Scientist: The target is an ArsR family transcriptional regulator from Methanothrix harundinacea: MSDPFRLAILQLLREGELCVCEIMTAFDKPQSSTSHHLSILKRASLVKERKDGKWSRYRLSEGAVIEMMNLARLLTGD

The starting antibody Fv, numbered sequentially along each chain, is: VH: QVQLVQSGAEVKKPGASVKVSCKASGYDFIYLAFHWVRQAPGQGLEWIGEFIPINGKENYNEKFKSKATMTVDTSTNTAYMELSSLRSEDTAVYYCASFPLFSPSAGDQYWGQGTLVTVSS VL: DIQMTQSPSSLSASVGDRVTITCSASSSVDLFYWYQQKPGKAPKLLIYDTSSLVSGVPSRFSGSGSGTDYTFTISSLQPEDIATYYCQQDYDSRWTFGQGTKVEIK

Predicted structure:
Amino acid sequence: MSDPFRLAILQLLREGELCVCEIMTAFDKPQSSTSHHLSILKRASLVKERKDGKWSRYRLSEGAVIEMMNLARLLTGD
Amino acid sequence: QVQLVQSGAEVKKPGASVKVSCKASGYDFIYLAFHWVRQAPGQGLEWIGEFIPINGKENYNEKFKSKATMTVDTSTNTAYMELSSLRSEDTAVYYCASFPLFSPSAGDQYWGQGTLVTVSS
Amino acid sequence: DIQMTQSPSSLSASVGDRVTITCSASSSVDLFYWYQQKPGKAPKLLIYDTSSLVSGVPSRFSGSGSGTDYTFTISSLQPEDIATYYCQQDYDSRWTFGQGTKVEIK
Repeated sequence: MSDPFRLAILQLLREGELCVCEIMTAFDKPQSSTSHHLSILKRASLVKERKDGKWSRYRLSEGAVIEMMNLARLLTGD
Repeated sequence: QVQLVQSGAEVKKPGASVKVSCKASGYDFIYLAFHWVRQAPGQGLEWIGEFIPINGKENYNEKFKSKATMTVDTSTNTAYMELSSLRSEDTAVYYCASFPLFSPSAGDQYWGQGTLVTVSS
Repeated sequence: DIQMTQSPSSLSASVGDRVTITCSASSSVDLFYWYQQKPGKAPKLLIYDTSSLVSGVPSRFSGSGSGTDYTFTISSLQPEDIATYYCQQDYDSRWTFGQGTKVEIK
């Protein structure tokens, strides 16, 4: 029913660096919404941005790998 | 369900400082993002800034950059905002608002009850 | 800084009326939000990402818009909808609120 979009973005980025266009397409979301969520993840140091012409590319930060392990524990609960 | 409980009302004289607290529960504190918003009597909402506990990053409205200082205490799951050099125009209700970085529900956003700060001579 | 112009500043309507509130930003924004605030209470988020309803918000509330121009609509005004409504934009992690629209029943 509900799916945390920002966590889904991180899970997608496990496969490697993606441009915002590829992330939009994967989730069928507008660019403005997708870019907003990526900016939140960047401010939280969970992704790193690399500018490639007019498009930004995003990859997981080292901290995101550690936090995804912690988040997996939290989401599965006890 | 995140809950935000703020400290009680304060009455201050011009030139003083005040520190407003916002205690969070119901989510892992470091995965929350915090915003501070004020509302002067009979006026609209005014954004003060954002604080992100996981990396300590701060983003201030330029209007408040020399007025407000945002901090957190992760051991007590509490966010703080300190206002310095208070003036009568700083009289307002101060809100903390928060959202989980990884919410299971779309649009999750939580607000404290507000803290009235009155600055009078 | 992005300027937000919210219109009207106040309105009075009958139960069952369609109510429309608009916000214009001085430049394009990332995301757009709508809040309801009742006296003595914190603001309550109704609509996020321009048109998405928060869970539990009645379907009579809707939002639309793009670029610089955004619209909030109550399709059939109810007595419990008496409140002040605010638009809010988020651009590069900065929030800007409109000045608010006070909605009253005739």

All structures and binding outcomes here come from computation, not measurement.

What happens with heavy-chain phenylalanine 102 to proline plus light-chain leucine 31 to tyrosine?

Colleague: Predicted affinity decreases. Phe102, in CDR-H3, lies against a largely hydrophobic patch of the target's Arg6, Leu7, Leu10, Leu41, Leu46 and Leu71, while Leu31, in CDR-L1, touches target His36. The variant cannot be placed reliably. Proline probably covers that patch poorly, but this trial cannot separate the two mutations.

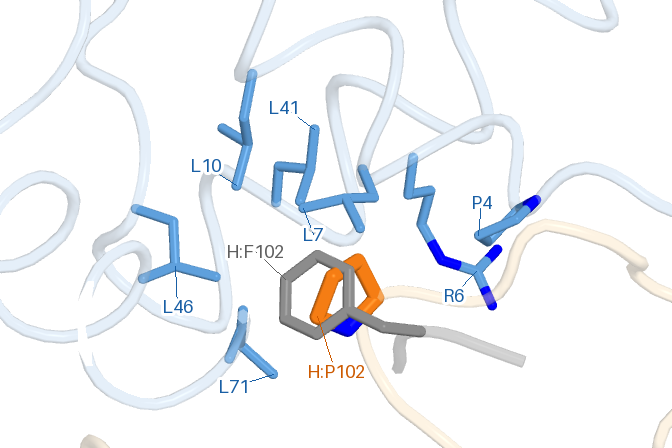
Heavy-chain phenylalanine 102 to proline, overlaid on the earlier pose near target Arg6, Leu7 and Leu46, with the old side chain gray, the new one orange and target residues blue. These views use one predicted model apiece and draw its polar contacts as dashes; the text counts only contacts that most of the models share.

Scientist: And heavy-chain tyrosine 31 to tryptophan, in CDR-H1?

Colleague: That is predicted to be damaging. Tyr31 hydrogen-bonds to target Glu67 and rests against both it and Leu71. With tryptophan, the pose becomes uncertain. The larger ring has no hydroxyl and may not reproduce that arrangement.

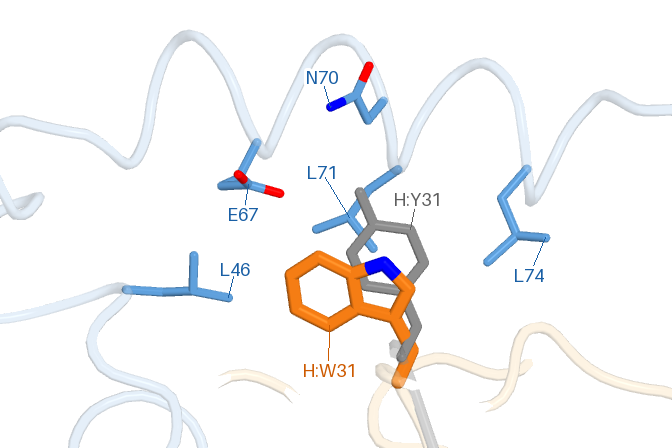
Heavy-chain tyrosine 31 to tryptophan, with target Glu67, Asn70 and Leu71.

Scientist: What about light-chain serine 93 to glycine, in CDR-L3?

Colleague: It brings a large predicted gain and becomes the current lead. Ser93 sits against target Arg43, whereas glycine only grazes it, so the contacts alone do not explain the gain. Removing the side chain may give the arginine room or let the loop bend more comfortably.

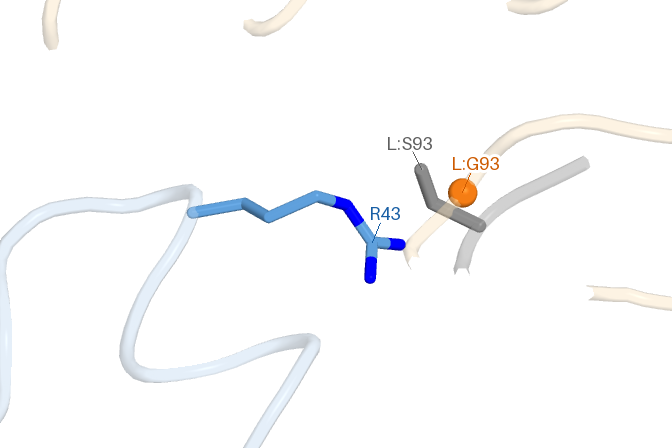
Light-chain serine 93 to glycine, beside target Arg43.

Scientist: How does heavy-chain phenylalanine 99 to glutamine fare?

Colleague: It underperforms the current lead in silico. Phe99, in CDR-H3, leans on Ile40 in a target helix, and glutamine makes no lasting contact with the target. A polar amide is presumably a poor substitute for an aromatic ring against that hydrocarbon side chain.

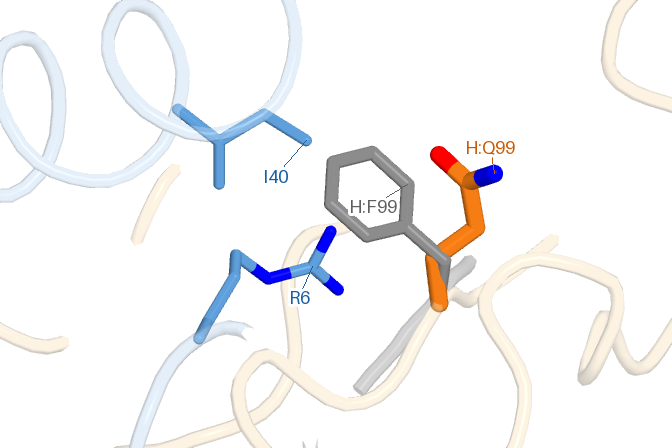
Heavy-chain phenylalanine 99 to glutamine, with target Arg6 and Ile40.

Scientist: What about two heavy-chain mutations, aspartate 28 to serine and tyrosine 31 to arginine?

Colleague: Together they give a predicted loss. In CDR-H1, Asp28 just brushes target Leu74, and serine makes no consistent contact. Arg31 still touches target Leu71 and replaces tyrosine's hydrogen bond to Glu67 with a salt bridge. A new charge pair need not help, since both partners must shed water, though either mutation could be responsible.

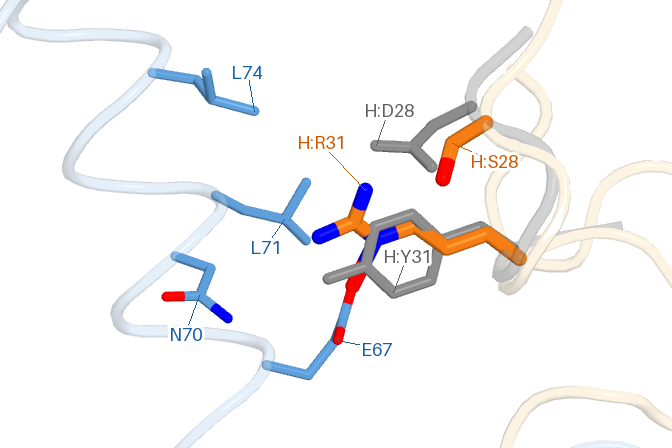
Heavy-chain tyrosine 31 to arginine and aspartate 28 to serine, with target Glu67, Leu71 and Leu74.

Scientist: And heavy-chain tyrosine 31 to glutamine with heavy-chain phenylalanine 102 to tyrosine?

Colleague: Predicted affinity decreases sharply, and the model finds no dependable pose. Glutamine removes the ring that meets target Leu71 and the hydroxyl suited to Glu67. Tyr102 would bring a hydroxyl into the target's leucine patch, where it may lack a partner. Either could be costly.

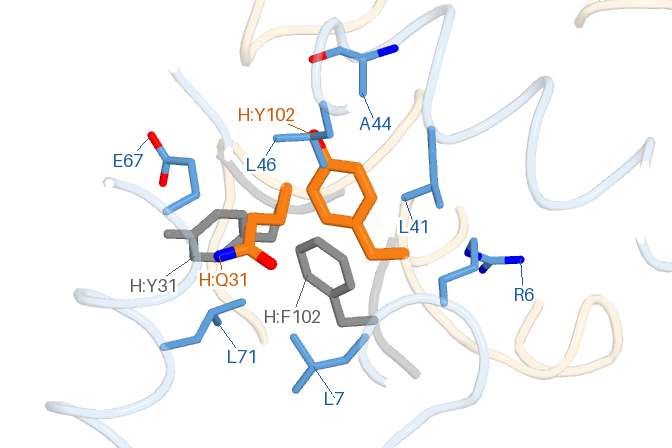
Heavy-chain phenylalanine 102 to tyrosine and tyrosine 31 to glutamine, overlaid on the earlier pose with target Leu7, Leu46, Glu67 and Leu71.

Scientist: What does light-chain tyrosine 33 to arginine do?

Colleague: It is predicted to be tolerated, with no real change, so the current lead stays. This CDR-L1 tyrosine hydrogen-bonds to target His36 in the starting design but only skims it in the current lead. Arginine skims it too, suggesting that little now depends on this position.

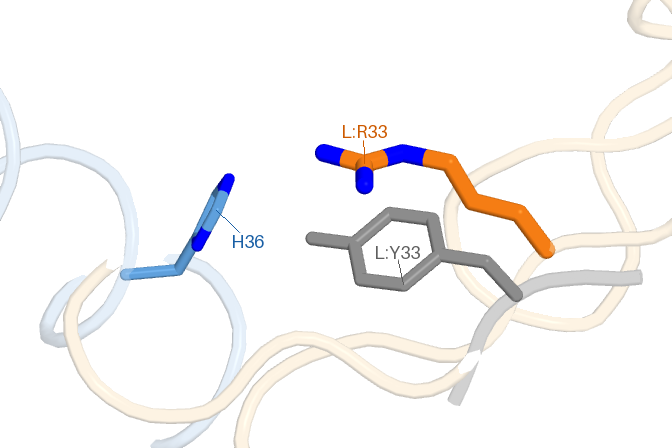
Light-chain tyrosine 33 to arginine, near target His36.

Scientist: How about heavy-chain glutamate 50 to phenylalanine with light-chain glycine 93 to alanine?

Colleague: The pair is far less likely to bind, by the model. Glu50, in CDR-H2, forms a salt bridge with target Arg43, which Gly93 lightly touches. The variant has no trustworthy pose. Phenylalanine removes the countercharge and alanine adds a methyl near the same arginine, so both are plausible causes.

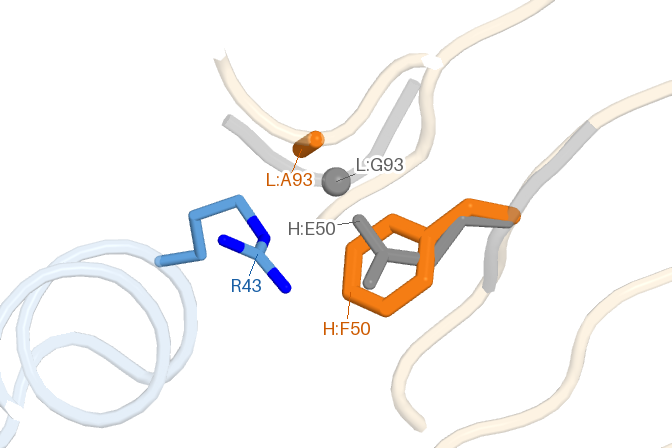
Heavy-chain glutamate 50 to phenylalanine and light-chain glycine 93 to alanine, overlaid on the earlier pose at target Arg43.

Scientist: And heavy-chain isoleucine 30 to alanine with heavy-chain proline 100 to isoleucine?

Colleague: The result is a large predicted loss. Ile30, in CDR-H1, has only marginal contact with target Glu67, while the backbone of Pro100 hydrogen-bonds to target Arg6. The variant's placement is unresolved. Proline may hold CDR-H3 in shape for that bond, but its role is not isolated here.

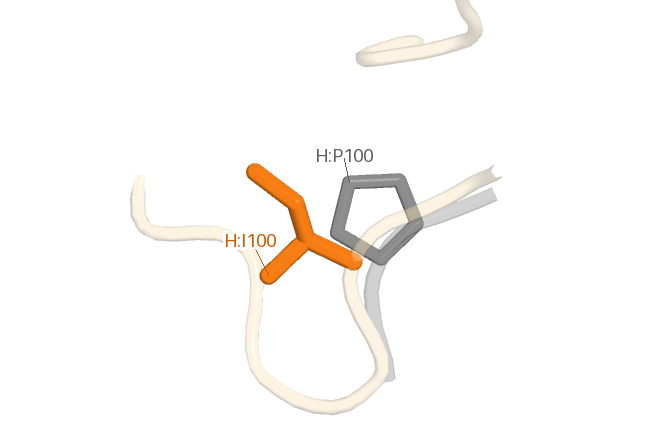
Heavy-chain proline 100 to isoleucine, with no target residue near enough to draw.

Scientist: What comes of heavy-chain alanine 33 to phenylalanine with light-chain aspartate 92 to asparagine?

Colleague: This pair is predicted to be advantageous and becomes the current lead. Ala33, in CDR-H1, has no stable target contact, but phenylalanine reaches Ile40, Arg43 and Ala44 on a target helix. In CDR-L3, Asn92 keeps aspartate's hydrogen bond to target Ser39 and gives up its salt bridge to Arg43. Heavy-chain Ile52 also loses touch with Ala44. The ring may fill an empty space, though neither mutation can take the credit alone.

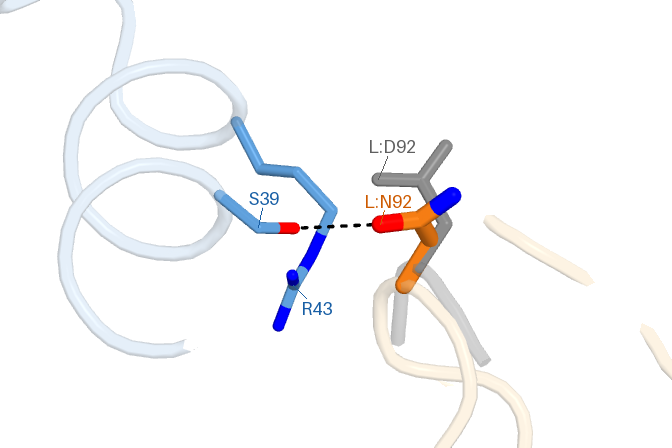
Light-chain aspartate 92 to asparagine, with target Ser39 and Arg43.

Scientist: What about light-chain leucine 31 to tyrosine by itself?

Colleague: Predicted affinity increases, and the mutation joins the current lead. Leucine touches target His36, while tyrosine spans both His36 and Ser33. Light-chain Asp49 also gains a hydrogen bond to Ser33. The longer, flat side chain seems to suit this polar helical surface. That points toward heavy-chain Pro102 as the problem in the first trial, although the background has since changed.

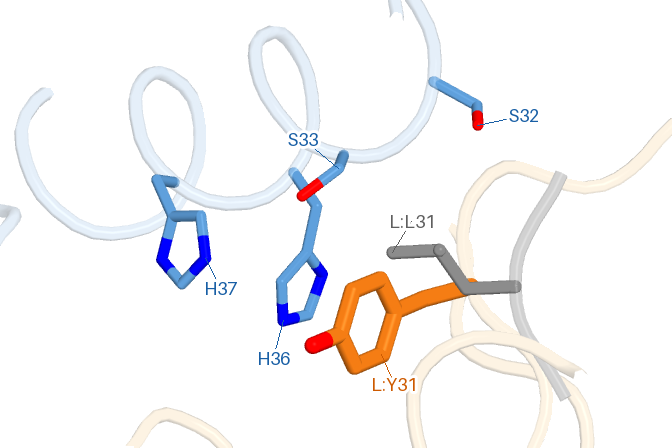
Light-chain leucine 31 to tyrosine, with target Ser32, Ser33, His36 and His37.

Scientist: And light-chain asparagine 92 to glycine?

Colleague: It performs about equally in silico and is not kept. The hydrogen bond to target Ser39 disappears, leaving glancing contacts with Ser39 and Arg43. That bond may be worth little, or added flexibility may offset its loss.

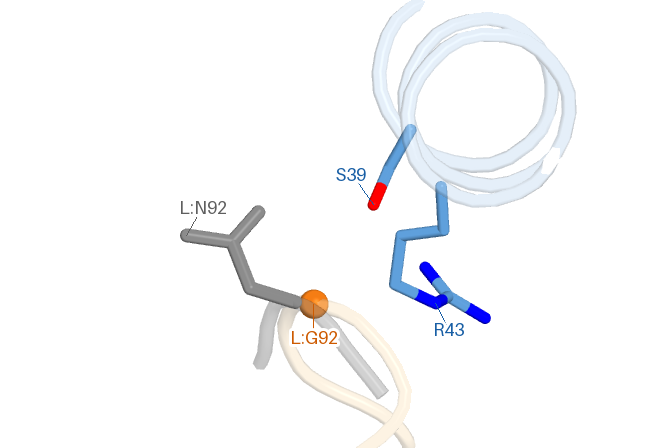
Light-chain asparagine 92 to glycine, with target Ser39 and Arg43.

Scientist: How does heavy-chain isoleucine 52 to valine compare?

Colleague: Predicted affinity is essentially unchanged, so isoleucine stays. Ile52, in CDR-H2, rests on target Arg43, while the shorter valine only brushes Arg43 and Ala44. With heavy-chain Phe33 covering both, the extra carbon may be dispensable.

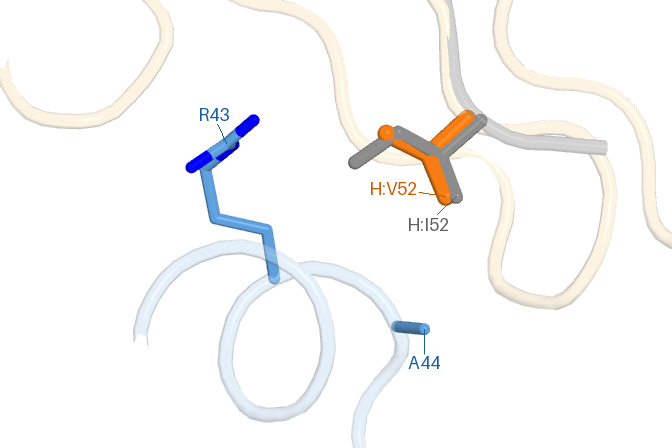
Heavy-chain isoleucine 52 to valine, with target Arg43 and Ala44.

Scientist: What about heavy-chain serine 105 to threonine?

Colleague: It is predicted to be neutral, and the current lead stands. Neither side chain at this CDR-H3 position keeps contact with the target, so the added methyl probably has nothing to engage.

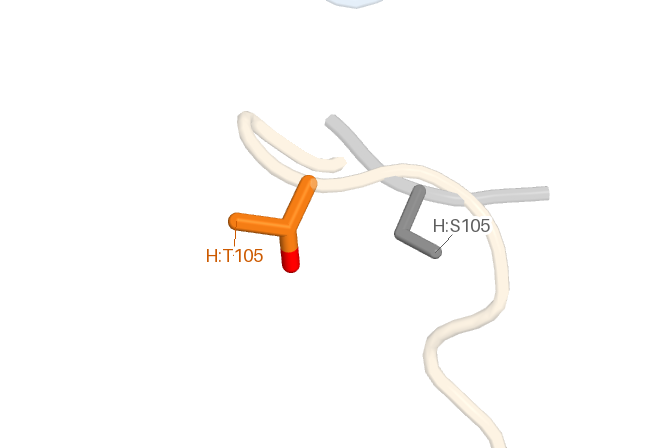
Heavy-chain serine 105 to threonine, with no target residue within drawing range.

Scientist: And light-chain glycine 93 to leucine?

Colleague: That makes the design less likely to bind, by the model, and glycine stays. Leucine presses against target Ser39 and Arg43, where glycine only grazes Arg43. However, light-chain Asn92 loses its hydrogen bond to Ser39, and light-chain Tyr31 loses contact with Ser33. Bulk here appears to displace neighboring contacts, consistent with glycine also outperforming serine in silico.

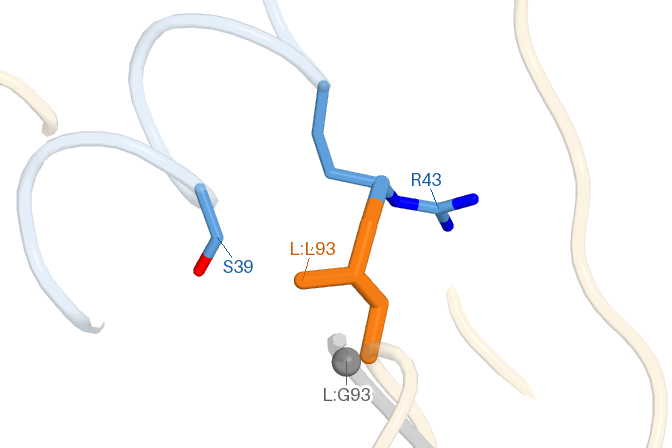
Light-chain glycine 93 to leucine, with target Ser39 and Arg43.

Scientist: Which design is best overall?

Colleague: The one carrying heavy-chain alanine 33 to phenylalanine, with light-chain leucine 31 to tyrosine, aspartate 92 to asparagine and serine 93 to glycine. It shows a large predicted gain over the start, and its interface is modelled with confidence.

Its sequence is: VH: QVQLVQSGAEVKKPGASVKVSCKASGYDFIYLFFHWVRQAPGQGLEWIGEFIPINGKENYNEKFKSKATMTVDTSTNTAYMELSSLRSEDTAVYYCASFPLFSPSAGDQYWGQGTLVTVSS VL: DIQMTQSPSSLSASVGDRVTITCSASSSVDYFYWYQQKPGKAPKLLIYDTSSLVSGVPSRFSGSGSGTDYTFTISSLQPEDIATYYCQQDYNGRWTFGQGTKVEIK

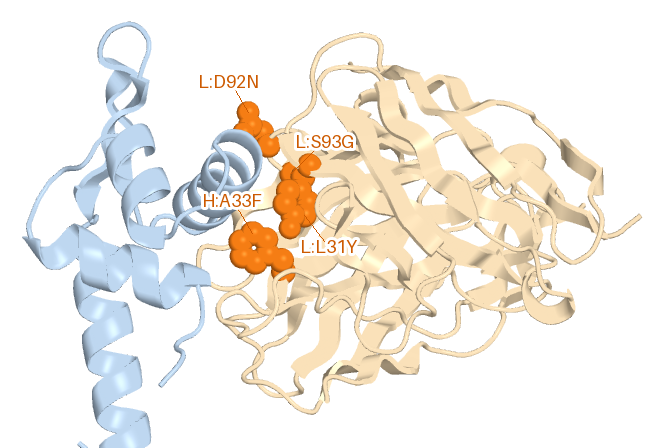
The final complex, with the target pale blue, the binder pale orange and side chains that differ from the start as orange spheres.

Scientist: So what does this target want from a binder?

Colleague: The predictions favor aromatic rings on its hydrophobic surfaces: heavy-chain Phe102 in the leucine patch, Phe99 on Ile40, and Phe33 across Ile40, Arg43 and Ala44. They also favor tyrosine at heavy-chain 31, facing target Glu67, and at light-chain 31, covering target Ser33 and His36.

Target Arg6 is held by the backbone of heavy-chain Pro100 and Leu101. Target Arg43 pairs with heavy-chain Glu50 and donates or accepts a backbone hydrogen bond with heavy-chain Asn55, and the model prefers glycine beside it at light-chain 93. Light-chain 33 and 92 and heavy-chain 52 and 105 accept the substitutions tried.

The predictions argue against bulk at light-chain 93, a polar amide at heavy-chain 99 and tryptophan at heavy-chain 31. Replacing heavy-chain Glu50, Pro100 or Phe102 also looks risky, though that evidence comes only from paired mutations.